# Fitting a minibinder to the helices of a DUF465 protein

A lone phenylalanine, the only one in its chain, lies at the largely helical site considered here. The target is a DUF465 domain-containing protein from Verrucomicrobiota, and the sequence may represent just one domain of it.

Target sequence: MTAENFVDLIEEMVDVKLQQHVESHMKPTPEIAAILAEKKMTDGRRLKQIRAELIRALGEGEAPTRQLQSA

The binder was a 91-residue minibinder that met this site with three helices.

Starting design: DDEEDEKKKLKMIEKVKKAFKKALKKEMKKLGPGADKMEAAKVAKKSFKSLAKKVMKKDDDAPEDVAEFIKDLLEDVVEELVEAIAAAKAQ

Modelled complex:
């Protein structure tokens, strides 16, 4: 994963969380509430995917994982 | 009136989001071409905490509920980054 892809994932996480925060402060009609509930489920799945990708990126393509060459 | 207030809140949220993205890109640039993702995440965490602090202090143009909302959002993002860093180090 590239550094730009890493930044893009963080940006997407912020966007999803921002939208959820905005939506949680709405007082929707029952019709809109049903739409928002489904979006919340979809957003939840996407956040889990983003988190998994961030963990993989930090563990796979990084320099910060110090090799334990000498104990 | 409520609609106008809501538009103001959304615009302020977009400004903070753009400022966060710009700060993150700037910090990654400062680390240089050899920058690792873990260091970038640590820098982004510091920039985010600084931004949240500025939002809470500069409330002349921002309603307090908007500033609190932005702070909660950015803290949530920081927690996600901290957890991702910890999980990566555990591997």

All structures and binding outcomes here were computed, and none has experimental support. Each variant was made from, and compared with, the working design, meaning the best one found up to that point.

## Along the target's first helix

Binding to the target under L73F, in binder helix 3, was predicted to improve. The leucine had packed against target K17, L18 and H21. Phenylalanine kept all three and reached V14, while binder D76 gained a hydrogen bond to target H21. The broader ring probably covered this largely nonpolar patch more fully. The variant became the working design.

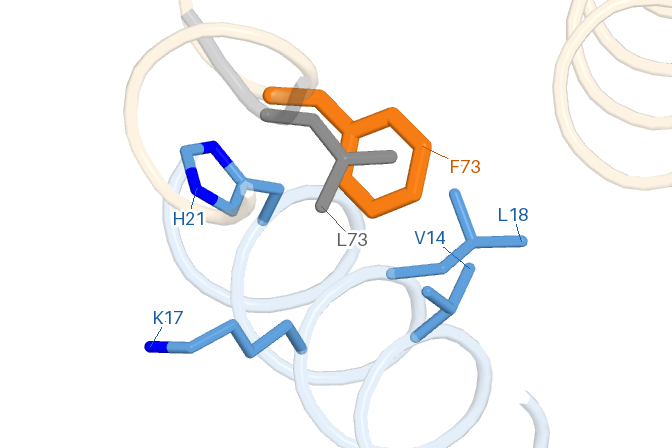
L73F beside target V14, K17, L18 and H21, with the old side chain gray, the new one orange and target residues blue. The close-ups each come from a single predicted structure, whose polar contacts are dashed; the text follows the consensus of the predictions, so the two can differ.

Computed scoring placed K25R, in helix 1, above the working design. The lysine had made no steady target contact, whereas arginine packed on target V7 and formed salt bridges with D8 and E11. Binder K21 meanwhile switched its salt bridge from target E11 to D15. Arginine's reach and broad charged group seem well suited to this acidic stretch, and the mutation was kept.

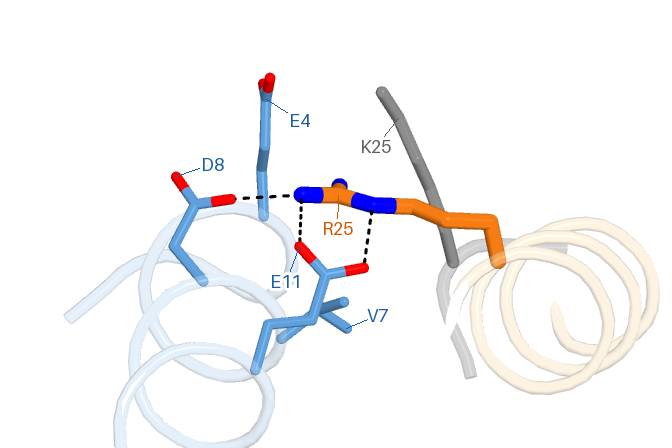
K25R with target E4, V7, D8 and E11, the old binder laid onto the new pose.

The F73R/Q91L change was predicted to hurt binding severely. The variant could not be placed on the target with confidence, so its contacts are unknown. Binder Q91, at the C-terminus, had only grazed target I55 and G59, while F73 had rested on V14, K17, L18 and H21. Putting a positive charge among nonpolar groups and next to a lysine is the likelier cause, although neither mutation was tested alone. Both were discarded.

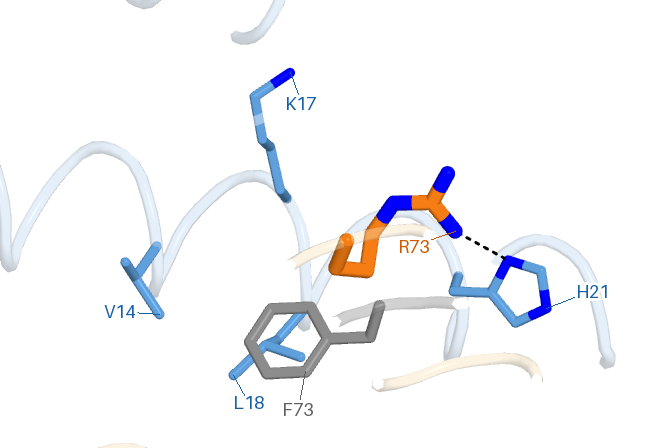
F73R with target V14, K17, L18 and H21.

## The target's N-terminus and neighboring helical surfaces

Predicted binding under K37L, in helix 2, was preserved. Lysine had hydrogen-bonded to the backbone of target M1 and packed on M1, F6 and A57. Leucine gave up M1, kept F6 and A57, and added A3. The new nonpolar contact may have offset the lost hydrogen bond. The working design stayed as it was.

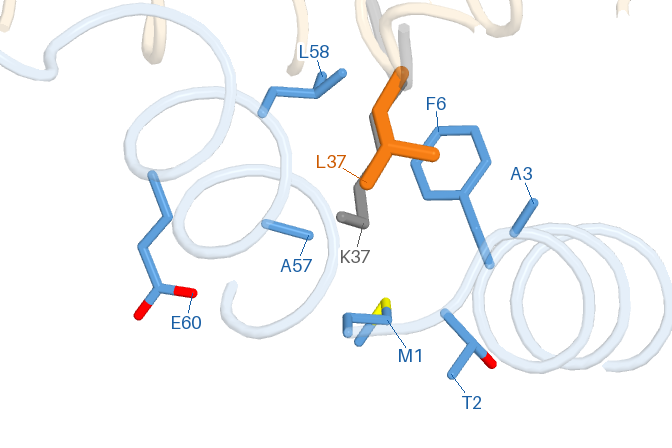
K37L with target M1, A3, F6 and A57 among the surrounding residues.

L81R, in helix 3, scored far below the working design in the prediction. Leucine had packed on target M13, but arginine lay against L58 and G59 in a shifted pose. Binder F69 lost its packing on target H21 and V22, and binder K37 its packing on M1. New contacts elsewhere did not compensate. A long, charged side chain apparently could not occupy the leucine's nonpolar seat, and the variant was dropped.

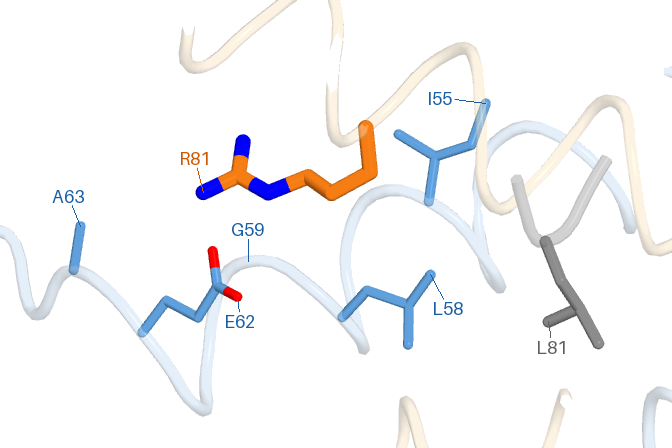
L81R with target I55, L58, G59 and E62, the old binder laid onto the new pose.

The K21R/F69P change was expected to hurt binding greatly. In helix 1, arginine reproduced the lysine's packing on target E11 and its salt bridge with D15. In helix 3, F69 had covered target L18, H21, V22 and H25, whereas proline kept only the H25 packing and made a backbone hydrogen bond to H21. Loss of the ring and proline's tendency to distort helices offer a plausible explanation, though the pair was not separated. Neither was kept.

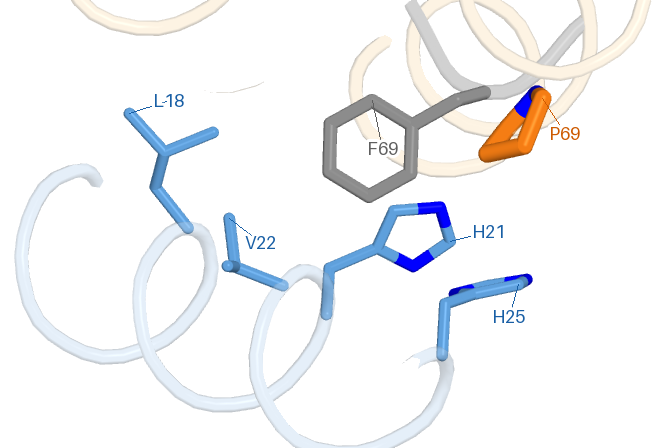
F69P with target L18, H21, V22 and H25.

Modelled binding under K21Y/Q91F was badly impaired. Tyrosine packed on target E11, V14 and D15 and hydrogen-bonded to D15 and the E11 backbone, but it could not replace the lysine's salt bridge with D15. Phenylalanine at the binder's C-terminus found no steady partner. The lost charge may have mattered more than the added contacts, but either mutation could have contributed. Both were rejected.

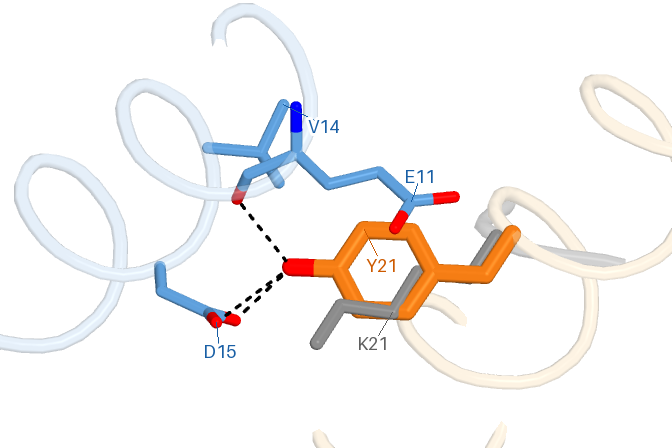
K21Y with target E11, V14 and D15.

The calculation placed I13L/K37L above the working design. In helix 1, L13 kept the isoleucine's contact with target L18 and added H21. Binder L37 again exchanged target M1 for A3 while holding F6 and A57. Because K37L alone had been neutral, the gain may have come from leucine's different branching at position 13 or from the combination. Both mutations were carried forward.

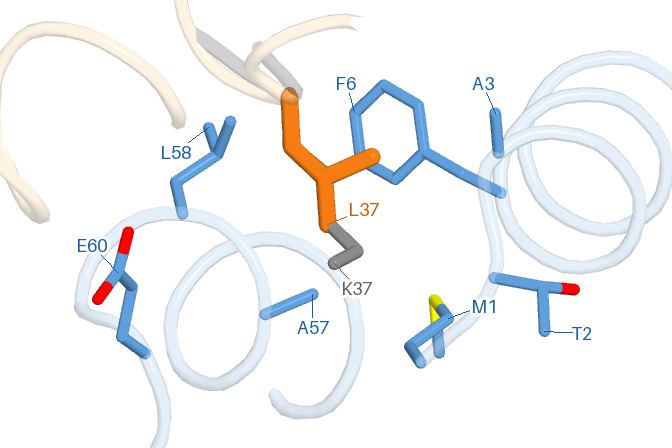
K37L, from the double variant, with target M1, A3, F6 and A57.

The P33E/L37M change was predicted to hurt binding. Binder P33, in a loop, had just brushed target A3, and glutamate made no lasting contact. Methionine at 37 kept target F6 and A57 but traded A3 for M1 and T2, while binder L13 lost target H21. A more flexible loop or side chain might have been responsible, but the contacts do not settle it. The variant was set aside.

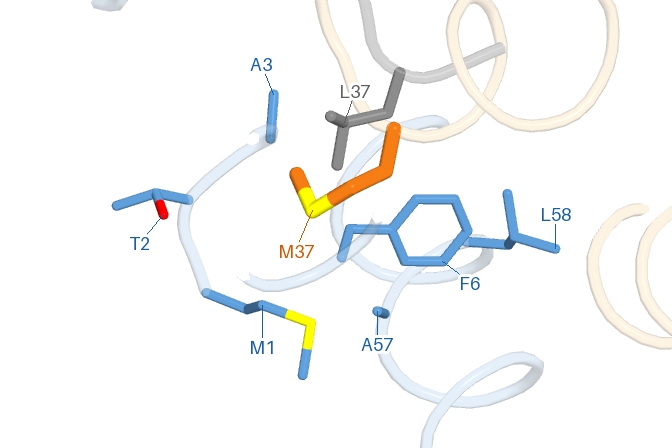
L37M with target M1, T2, A3, F6 and A57.

## Around target R51 and D15

Binding under F48M/A84I was computed to improve. In helix 2, F48 had packed on target V14, which methionine scarcely reached. In helix 3, A84 had only skimmed target L54, I55 and L58, whereas isoleucine packed against L54 and I55. Binder D76 also gained a salt bridge with target K17. Filling the space beside these aliphatic residues is a reasonable explanation, although the mutations were tested only together. Both entered the working design.

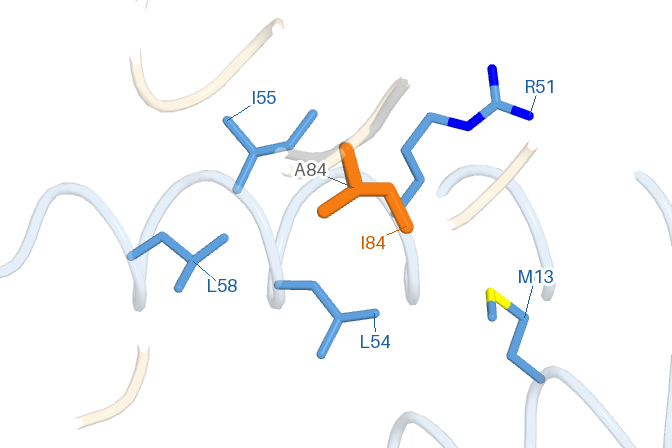
A84I with target M13, R51, L54, I55 and L58.

Predicted scoring left E80R, in helix 3, level with the working design. Glutamate had packed on target M13 and K17 and formed salt bridges with K17 and R51. Arginine kept the M13 contact but brought its positive charge close to both basic residues. The contacts do not explain why this reversal was tolerated, and it was not adopted.

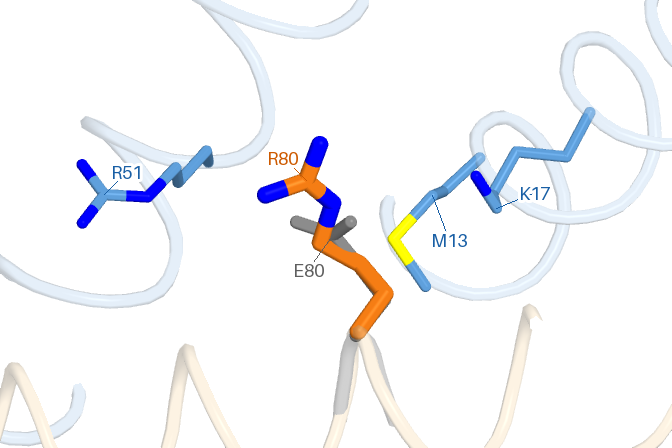
E80R with target M13, K17 and R51.

The E6F/K17E change, both in helix 1, helped predicted binding. Binder E6 had lacked a steady partner, while phenylalanine packed on target H25 and M26, and binder D2 gained a salt bridge with target K27. At binder position 17, glutamate kept the packing on target L18 but replaced a salt bridge to D15 with a close approach of like charges. The extended interface may have outweighed that repulsion, but neither mutation was isolated. Both were retained.

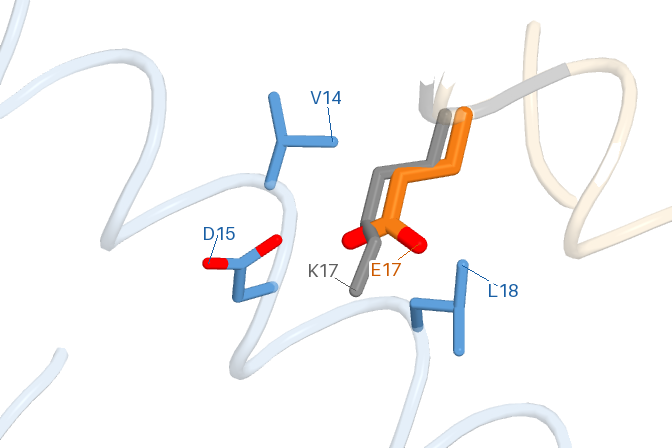
K17E with target V14, D15 and L18.

## The nonpolar strip and the rim

Binding under M28L/D65E was predicted to be preserved. In helix 1, leucine kept the methionine's contact with target V7 and added A3. Neither acidic residue at position 65, in helix 3, engaged the target steadily. Both substitutions conserved the local chemistry, which may explain the tie. The working design was unchanged.

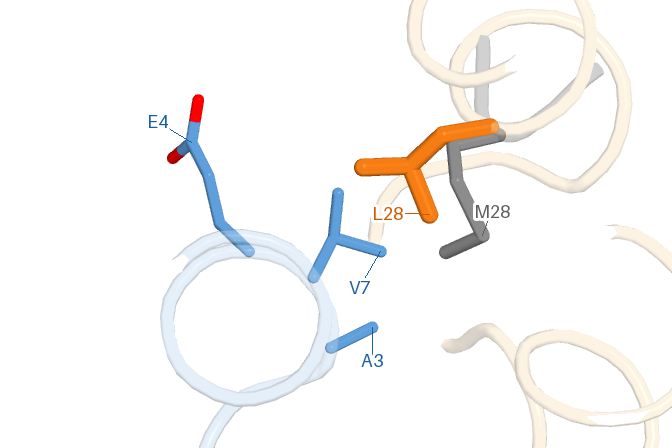
M28L with target A3, E4 and V7.

F20M/E83D scored level with the working design in the model. Methionine in helix 1 lost the phenylalanine's packing on target V14, and the shorter aspartate in helix 3 lost the salt bridge with target R51. Binder L13, L24 and V77 gained contacts with target H21, I10 and K17, respectively, perhaps making up the difference. The pair was not kept.

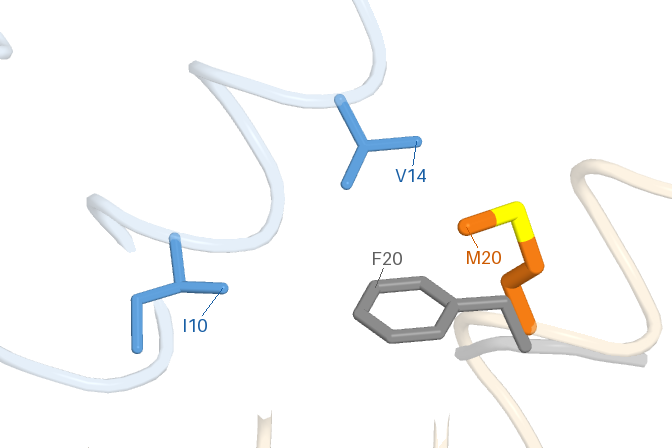
F20M with target I10 and V14.

The A87I/K89R change, near the end of helix 3, was neutral for predicted binding. Isoleucine packed on target I55, as alanine had. Binder K89 had grazed target E62, and arginine found no steady contact. Neither larger side chain acquired a new partner, and neither was adopted.

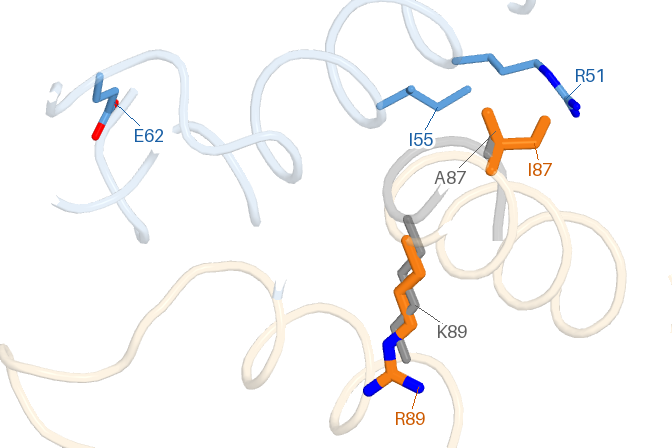
A87I/K89R with target R51, I55 and E62.

Computed binding under E14K, in helix 1, was preserved. Neither glutamate nor lysine made steady contact with the target, so the charge here probably had little influence on the interface. The working design kept its glutamate.

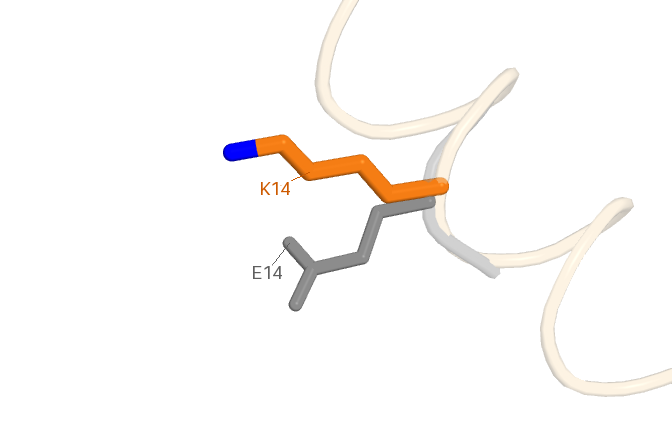
E14K, with no target residue close enough to be drawn.

The prediction placed A87I alone level with the working design. Isoleucine again contacted only target I55, while binder E83 gained packing on target R51. Alanine apparently sufficed at this edge, and it stayed.

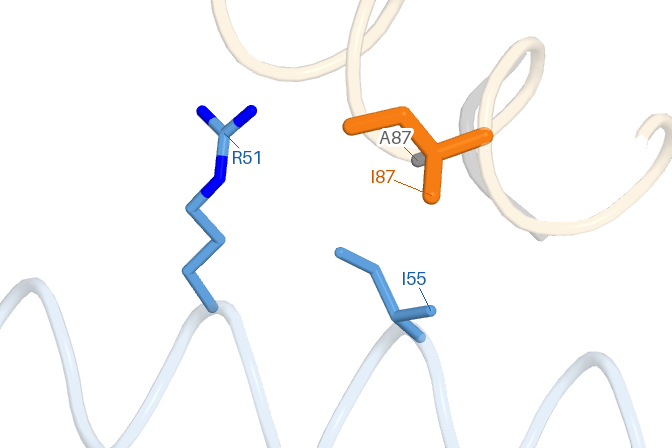
A87I with target R51 and I55.

The L24F change, in helix 1, was expected to be neutral for binding. Phenylalanine kept the leucine's contact with target V7 and added I10. Binder F20 also gained target I10, but binder A44 lost it, suggesting that packing was largely redistributed. The mutation was not carried forward.

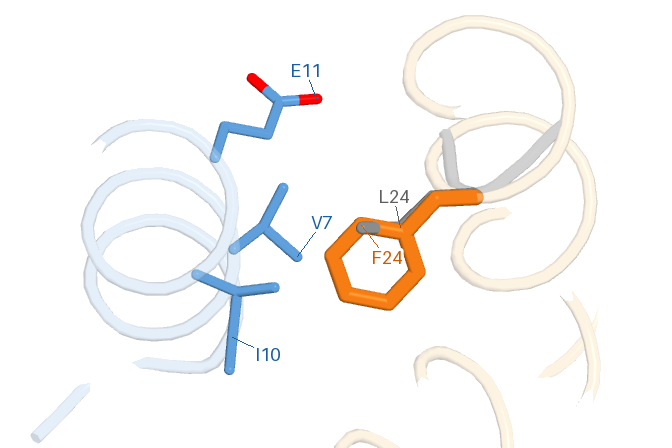
L24F with target V7, I10 and E11.

## What the target wants from a binder

The best design overall carried E6F/I13L/K17E/K25R/K37L/F48M/L73F/A84I. Its modelled interface was confident, and its predicted binding was far better than that of the starting design.

Final design: DDEEDFKKKLKMLEKVEKAFKKALRKEMKKLGPGADLMEAAKVAKKSMKSLAKKVMKKDDDAPEDVAEFIKDFLEDVVEELVEIIAAAKAQ

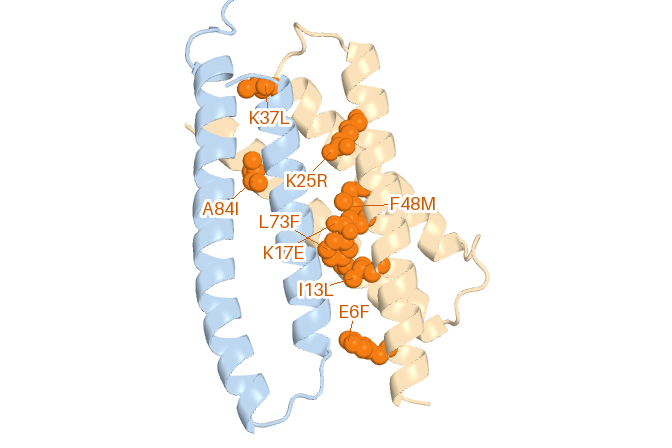
The final complex, with the target pale blue, the binder pale orange and side chains that differ from the start shown as orange spheres.

The predictions favor nonpolar coverage along the target's first helix. Binder F73 lay on target K17, L18 and H21, binder F69 on H21 and H25, and binder L81 on M13. Leucine at 13 against target L18, isoleucine at 84 against L54 and I55, and phenylalanine at 6 against H25 and M26 each arrived in a favorable pair, so their individual contributions remain uncertain. At 37, beside target F6, leucine and lysine served about equally.

The predictions also favor positive side chains facing target D8, E11 and D15, most clearly arginine at binder position 25, alongside lysine at 21. Acidic binder residues 76, 80 and 83 paired with target K17 and R51, though the salt bridges from 80 and 83 appeared dispensable in the variants tried. Extra bulk at 24 or 87 brought no predicted gain.

The clearest substitution to avoid is arginine at 81. Arginine at 73, proline at 69 and tyrosine at 21 also warrant caution, since each belonged to a double variant predicted to bind far worse.